Engineer: The target is a cohesin domain-containing protein from a Chloroflexota bacterium, possibly just one domain of it: MAPSADFGPDSIGAATLYLELASGRVAPGQELNVNVLLNPGPVGISGVQFRLNVSPEEFDQLGISPGALLGPDPLEVNQPDEEEGVALFALARRGPSPNSTIGGPVATIRVSLAAGVLPDTTVTLALEDIIIADQEARRMTGVVLGPPLELMVIAAP

The starting design is a 64-residue minibinder: MKLIIEIYKEGHESFKENKDEIEKYVSPSQLKLVEQLLLFFKPGDKIELEVDENGEIKKVKKIK

The two are predicted to dock like this:
């Protein structure tokens, strides 16, 4: 019967959205710039949404800026709520969406670790409510979300 | 100007429902962008589009 391989532009690789930071350590009062990266898989991307969720007792100065993945001047929804520790973020590419499978940065998250967080504990940043739009403005299924970012709190230098 | 859109349907159906009103203010070249944006909202949401005099969308926010 039909072969088991299922390829084409919709090959088995799923889009992956994940957080990246060069260090797994953070000091109280330290500002962090965390990259949000997307590997789109076999289908081009026209848009992305996520909600950032952090503990408002552990993090402050919550902000998000667009990365380069969706081209220049993407249309942006950017609604941080520092009091609740959440931020809604979405980008839509202006103009025709290319059939590109090259990954890259969707956004940079800027947060500061609150001054009162104790050393030798861990703090976490997480994404939720992920929507990725393909080149025809349709929601991708099978999106893989990377693990929450976990950081070891160290003493301030 | 600011255009308020109340979301009653999901995804592509939301675009179809709002297309006639959007076309009054938004340039035809921006309609695909609006279709992409409306994917991000669900029934019960209310959004505000800031549209300039050329029909280009400048800003979007969710206002519930």
């Amino acid at each position: 019967m039909a072969p088991s391989a299922d390829f084409g532009p919709d090959s088995i690789g799923a889009a992956t959205l994940y957080l990246e930071l060069a260090s797994g350590r953070v000091a109280p009062g330290q500002e962090l710039n965390v990259n949000v990266l997307l590997n789109p898989g076999p289908v081009g991307i026209s848009g992305v949404q996520f909600r950032l969720n952090v503990s408002p007792e552990e993090f402050d100065q919550l902000g998000i800026s667009p990365g380069a993945l969706l081209g220049p001047d993407p249309l942006e929804v950017n609604q941080p709520d520092e009091e609740e520790g959440v931020a809604l973020f979405a980008l839509a590419r202006r103009g025709p969406s290319p059939n590109s499978t090259i990954g890259g940065p969707v956004a940079t998250i800027r947060v500061s670790l609150a001054a009162g967080v104790l050393p030798d504990t861990t703090v976490t940043l997480a994404l939720e409510d992920i929507i990725i739009a393909d080149q025809e403005a349709r929601r991708m299924t099978g999106v893989v979300l990377g693990p929450p970012l976990e950081l070891m709190v160290i003493a301030a230098p | 100007m600011k255009l308020i859109i109340e979301i009653y349907k999901e995804g592509h159906e939301s675009f179809k429902e709002n297309k006639d009103e959007i076309e009054k203010y938004v340039s035809p070249s921006q309609l695909k962008l609006v279709e992409q944006l409306l994917l991000f909202f669900k029934p019960g949401d209310k959004i505000e589009l800031e549209v300039d005099e050329n029909g280009e969308i400048k800003k979007v926010k969710k206002i519930k």

Where do they meet?

Analyst: All structures and outcomes here are computed predictions, with no experimental confirmation. The site is a largely hydrophobic stretch of target strands bordered by loops. From the binder's second helix, Phe40 lies across target Gly47, Val48, Gln49, Ala90 and Ile131, Leu39 meets Ile131, Ala133 and Arg139, and Gln36 hydrogen-bonds to Ser46. Binder Leu33, Leu37, Ile57 and Val60 gather around target Leu75, while Lys62, on the binder's third strand, makes a backbone hydrogen bond to target Gln79.

Engineer: What happens with L37Y and K62N?

Analyst: Predicted affinity is lower than for the start, which remains the current lead. Tyrosine may crowd the spot where binder Leu37 meets target Leu75, while asparagine shortens position 62 and removes its charge. The candidate cannot be placed reliably, so neither edit can be singled out.

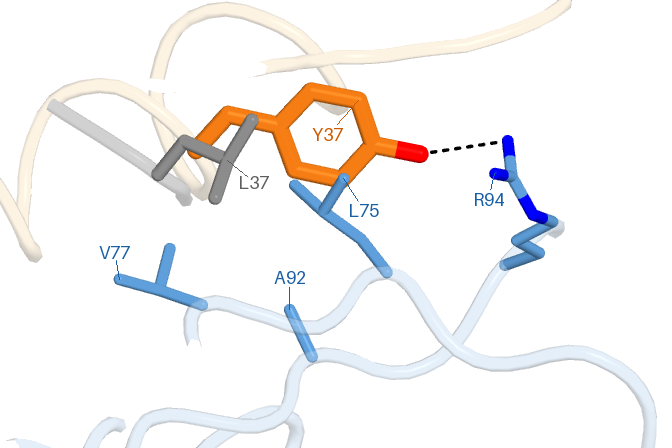
L37Y near target Leu75, Val77, Ala92 and Arg94, with the old side chain gray, the new one orange and target residues blue. Here and below, any dashes link polar atoms that lie close in one sampled model; the description keeps to bonds found in a majority of the models.

Engineer: And L33R with K58R?

Analyst: The pair is expected to reduce affinity. Binder Leu33 rests against target Leu75 and Ala92, whereas Lys58 only grazes Leu75 and Arg94. The new contacts are uncertain, but a positive charge at 33 plausibly suits neither that nonpolar patch nor nearby Arg94.

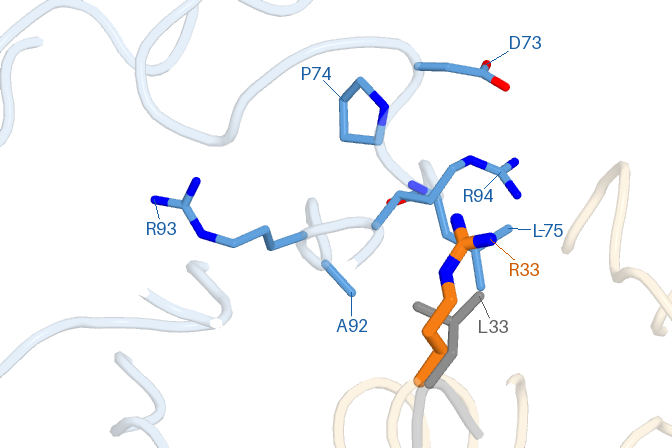
L33R beside target Leu75, Ala92, Arg93 and Arg94.

Engineer: How about Q30T and L33I?

Analyst: This candidate has lower predicted affinity and no dependable placement. Binder Gln30 only brushes target Arg94. Isoleucine keeps position 33 hydrophobic, but its branching near the backbone may fit target Leu75 and Ala92 less well, though the two effects cannot be separated.

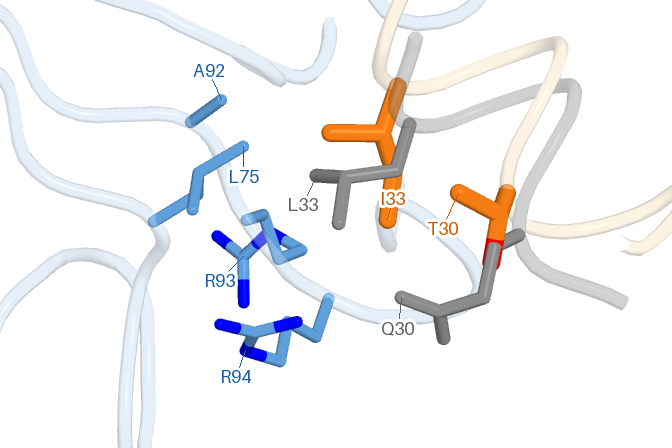
L33I and Q30T with target Leu75, Ala92, Arg93 and Arg94.

Engineer: What do E35K and L39V do?

Analyst: They are expected to enhance affinity, and both enter the current lead. On the binder's helix, Lys35 gives up the glutamate's contact with target Ala137. Val39 loses the leucine's contacts with Ile131 and Ala133, but stays against Arg139 and gains a backbone hydrogen bond to it. Binder Gln36 now bonds to the backbones of target Ser46 and Arg93 in place of its earlier Ser46 bond, and Phe40 reaches Leu91. The helix may be settling differently, through either edit or both.

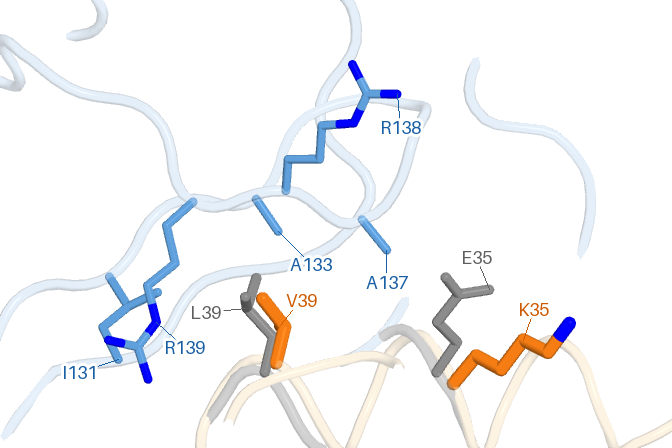
L39V and E35K near target Ile131, Ala133, Ala137 and Arg139.

Engineer: What about I57L with K62I?

Analyst: Predicted affinity is lower. In a binder loop, Leu57 keeps the contact with target Leu75 and the backbone bond to Arg94. Ile62, like the current lead's lysine, touches target Leu88 and bonds through its backbone to Gln79. These unchanged contacts leave the decline unexplained.

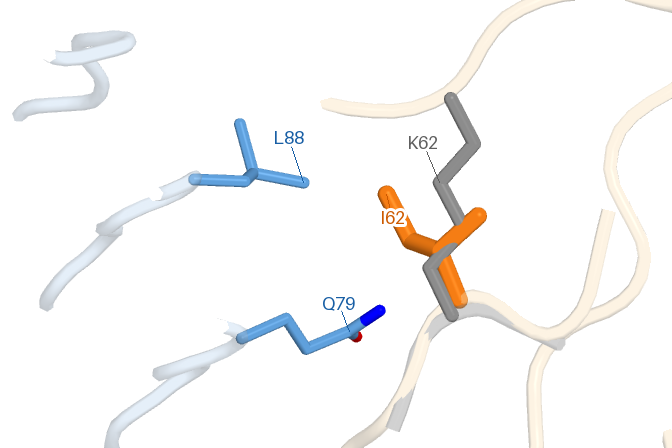
K62I beside target Gln79 and Leu88.

Engineer: And Q36F together with V39F?

Analyst: Predicted affinity is far lower. Phenylalanine cannot make the side-chain hydrogen bonds that binder Gln36 offers target Ser46 and Arg93, and it is much bulkier than Val39 beside target Arg139. Two rings on neighboring helical turns may overcrowd the interface, although no reliable arrangement emerges to confirm that.

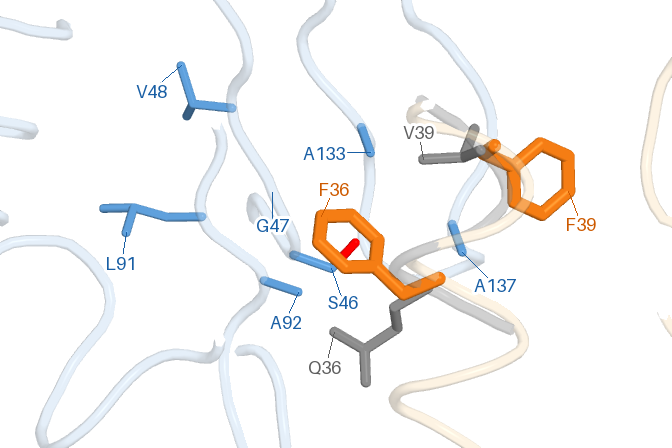
Q36F and V39F laid onto the earlier design's pose, near target Ser46, Ala92, Ala133 and Ala137.

Engineer: How does K62T fare alone?

Analyst: It is expected to reduce affinity. Threonine keeps the backbone bond to target Gln79 and adds a side-chain bond and packing there, but loses Leu88. An added hydrogen bond does not guarantee a better prediction.

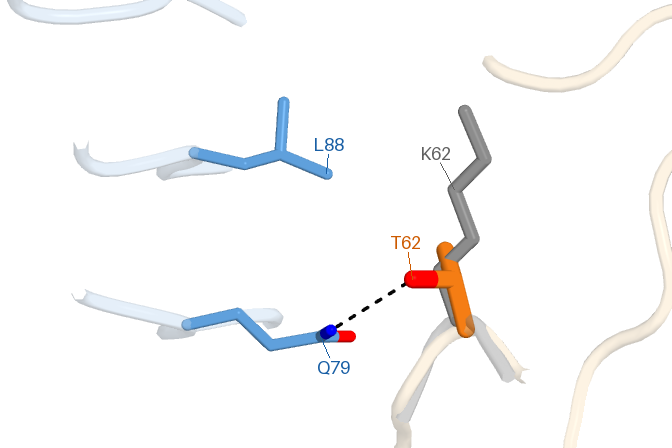
K62T with target Gln79 and Leu88.

Engineer: What comes of E10S and K42R?

Analyst: The candidate's predicted affinity is lower. Both original residues sit in binder loops and skim target Arg139. Ser10 instead meets target Asp6, Arg42 grazes Asp129, and binder Phe40 loses Leu91. Removing a negative charge near Arg139 might contribute, but neither edit is isolated.

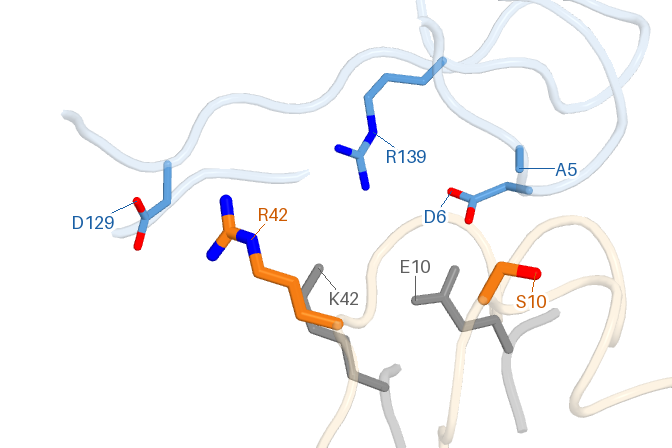
E10S and K42R near target Ala5, Asp6, Asp129 and Arg139.

Engineer: And K62W?

Analyst: Lower affinity is predicted. Tryptophan retains the backbone bond to target Gln79 and the contact with Leu88, so its large ring gains no new partner. Binder Phe40 also loses target Leu91, perhaps reflecting a small shift across the interface.

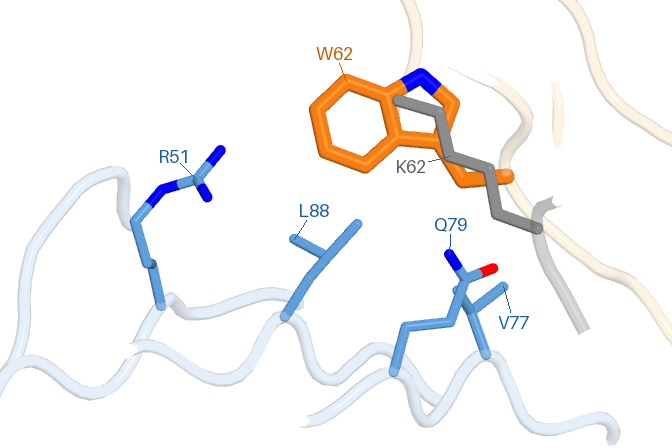
K62W among target Arg51, Val77, Gln79 and Leu88.

Engineer: What does K62E do?

Analyst: It should reduce affinity, according to the prediction. The contacts with target Gln79 and Leu88 persist and do not explain why. With threonine and tryptophan also falling short, I infer that this position prefers lysine's flexible chain and terminal amine.

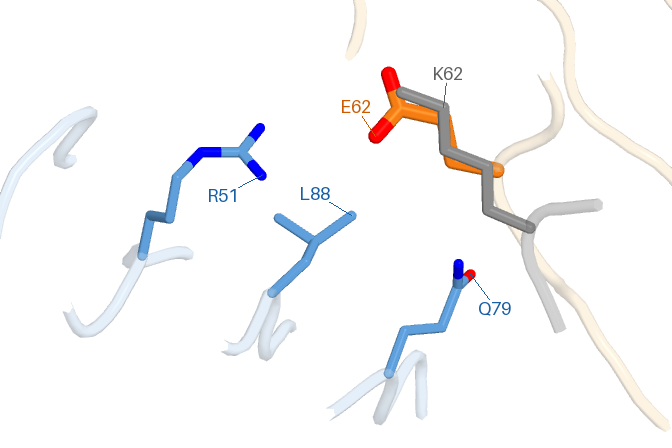
K62E near target Arg51, Gln79 and Leu88.

Engineer: How about F40E with K62H?

Analyst: Predicted affinity is lower. Binder Glu40 still touches target Gly47, Val48 and Gln49, adding a backbone bond to Gln49, but loses Ala90, Leu91 and Ile131. His62 keeps the lysine's contacts. Elsewhere, binder Lys42 gains a salt bridge to target Asp129 while Leu37 leaves Leu75. Trading a ring for a charge on a nonpolar surface probably costs something, though K62H may share responsibility.

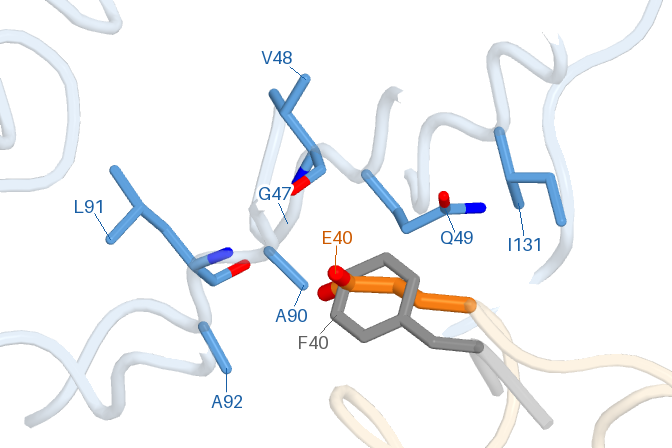
F40E with target Gly47, Val48, Gln49, Ala90, Leu91 and Ile131.

Engineer: And F40S with K42P?

Analyst: These are expected to reduce affinity sharply, and the candidate's position is uncertain. Serine is too small to cover the target surface under binder Phe40, including Gly47, Ala90 and Ile131. Lys42 hardly engages the target, but proline there could distort the binder's loop.

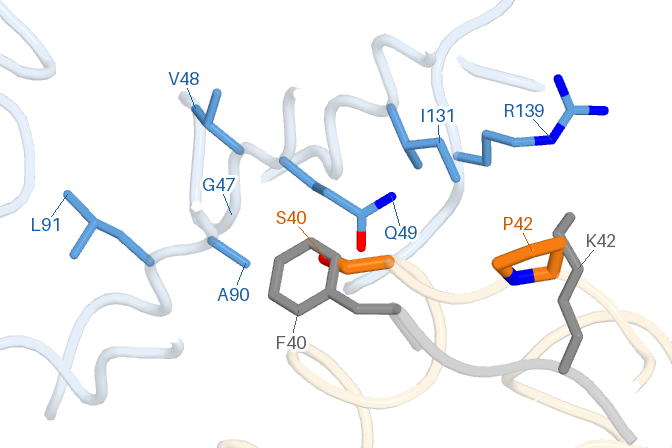
F40S and K42P near target Gly47, Gln49, Ala90, Ile131 and Arg139.

Engineer: What happens with L33F?

Analyst: Predicted affinity is essentially unchanged, and the current lead keeps leucine. The ring holds on to target Leu75 and Arg94 and exchanges Ala92 for Gly95. Binder Gln36 loses its bond to target Arg93, and Val60 loses Leu75, so the extra bulk seems tolerated without net benefit.

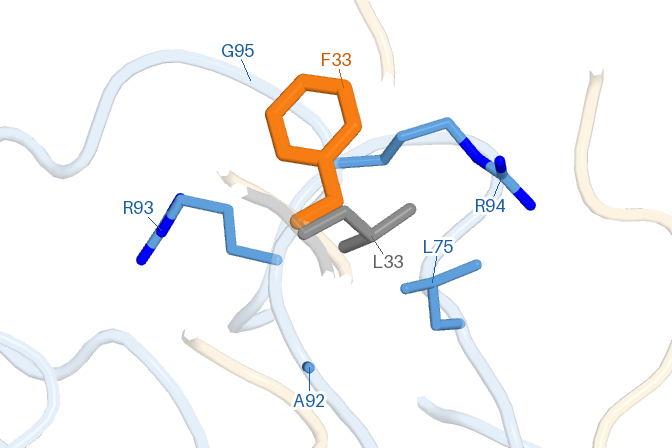
L33F beside target Leu75, Ala92, Arg94 and Gly95.

Engineer: And Q36I?

Analyst: Predicted affinity is higher, making this candidate the current lead. Binder position 36 trades its hydrogen bonds to the backbones of target Ser46 and Arg93 for packing against Ser46, Ala92 and Ala137. Binder Lys32 also gains a bond to the backbone of target Gln135. A compact hydrophobic group may suit these small residues, avoiding the cost of stripping water from an amide without phenylalanine's bulk.

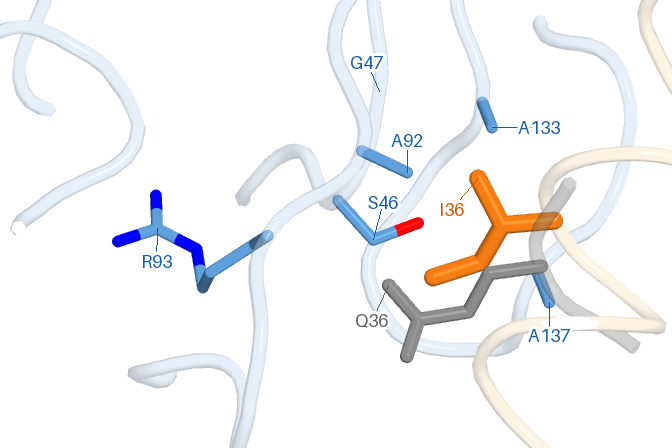
Q36I among target Ser46, Ala92, Arg93 and Ala137.

Engineer: What about I47L and E48V?

Analyst: Together they are expected to enhance affinity, and both join the current lead. These positions on the binder's second strand have no stable target contact before or after. Elsewhere, binder Val39 gains target Ala137 and Lys62 hydrogen-bonds to Gln49, while Lys32 loses Gln135, Ile36 loses Ala137 and Phe40 loses Leu91. The effect is presumably indirect, perhaps through the binder's fold, and cannot be assigned to either edit.

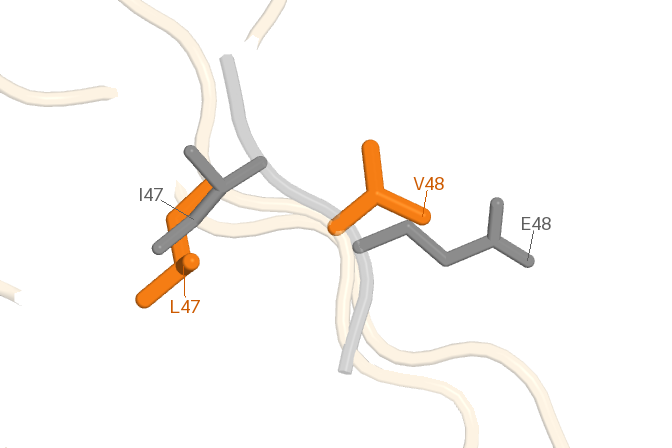
I47L and E48V, with no target residue close enough to draw.

Engineer: How does I57Q fare?

Analyst: Its predicted affinity is much lower. Both side chains touch target Leu75, so the contact alone does not explain it. A polar amide probably fits poorly in the hydrophobic cluster around that leucine.

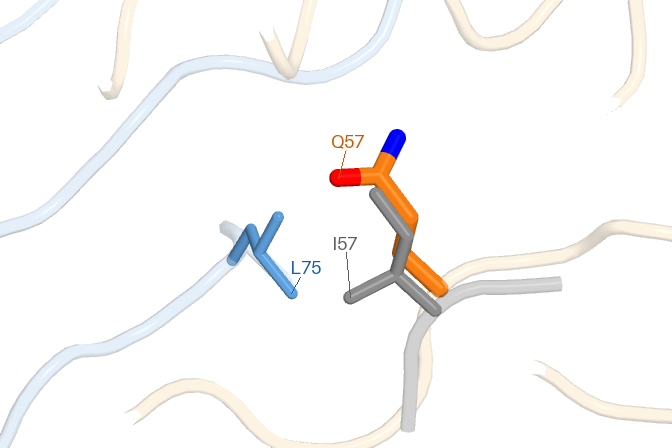
I57Q beside target Leu75.

Engineer: And F40P?

Analyst: It is expected to reduce affinity greatly, leaving no trustworthy placement. Proline removes the ring covering target Gly47, Val48, Gln49, Ala90 and Ile131, and its missing backbone amide hydrogen may also disrupt the binder's helix.

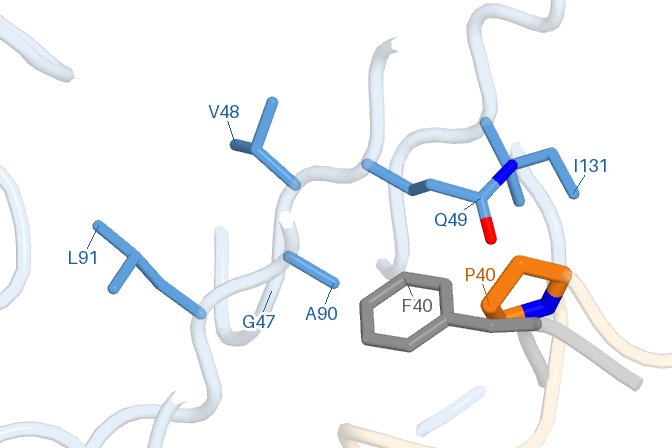
F40P laid onto the earlier design's pose, near target Gly47, Val48, Gln49, Ala90 and Ile131.

Engineer: Which design is best overall?

Analyst: The one carrying E35K, Q36I, L39V, I47L and E48V, with a confidently modelled interface and far higher predicted affinity than the start: MKLIIEIYKEGHESFKENKDEIEKYVSPSQLKLVKILLVFFKPGDKLVLEVDENGEIKKVKKIK

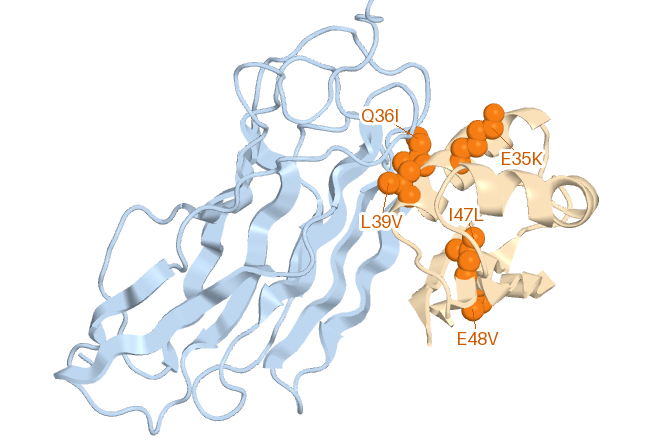
The whole final complex, with the target pale blue, the binder pale orange and side chains that differ from the start as orange spheres.

Engineer: So what does this target want from a binder?

Analyst: The predictions favor hydrophobic coverage of two neighboring patches. Binder Phe40 supplies a broad ring over the target strands around Gly47, Ala90 and Ile131. Binder Leu33, Leu37, Ile57 and Val60 surround target Leu75, with phenylalanine also tolerated at 33.

Alongside these, they favor compact nonpolar residues on the binder's helix: Ile36 against target Ser46 and Ala92, and Val39, introduced with Lys35, against Ala133, Ala137 and Arg139. Lysine is preferred at binder position 62, where it touches target Leu88 and hydrogen-bonds to Gln49 and, through its backbone, Gln79. Away from the interface, binder Leu47 and Val48 are favored as a pair.

The predictions argue against giving up the ring at 40, making 57 polar, placing bulky rings at both 36 and 39, or exchanging Lys62, even when its contacts appear to survive.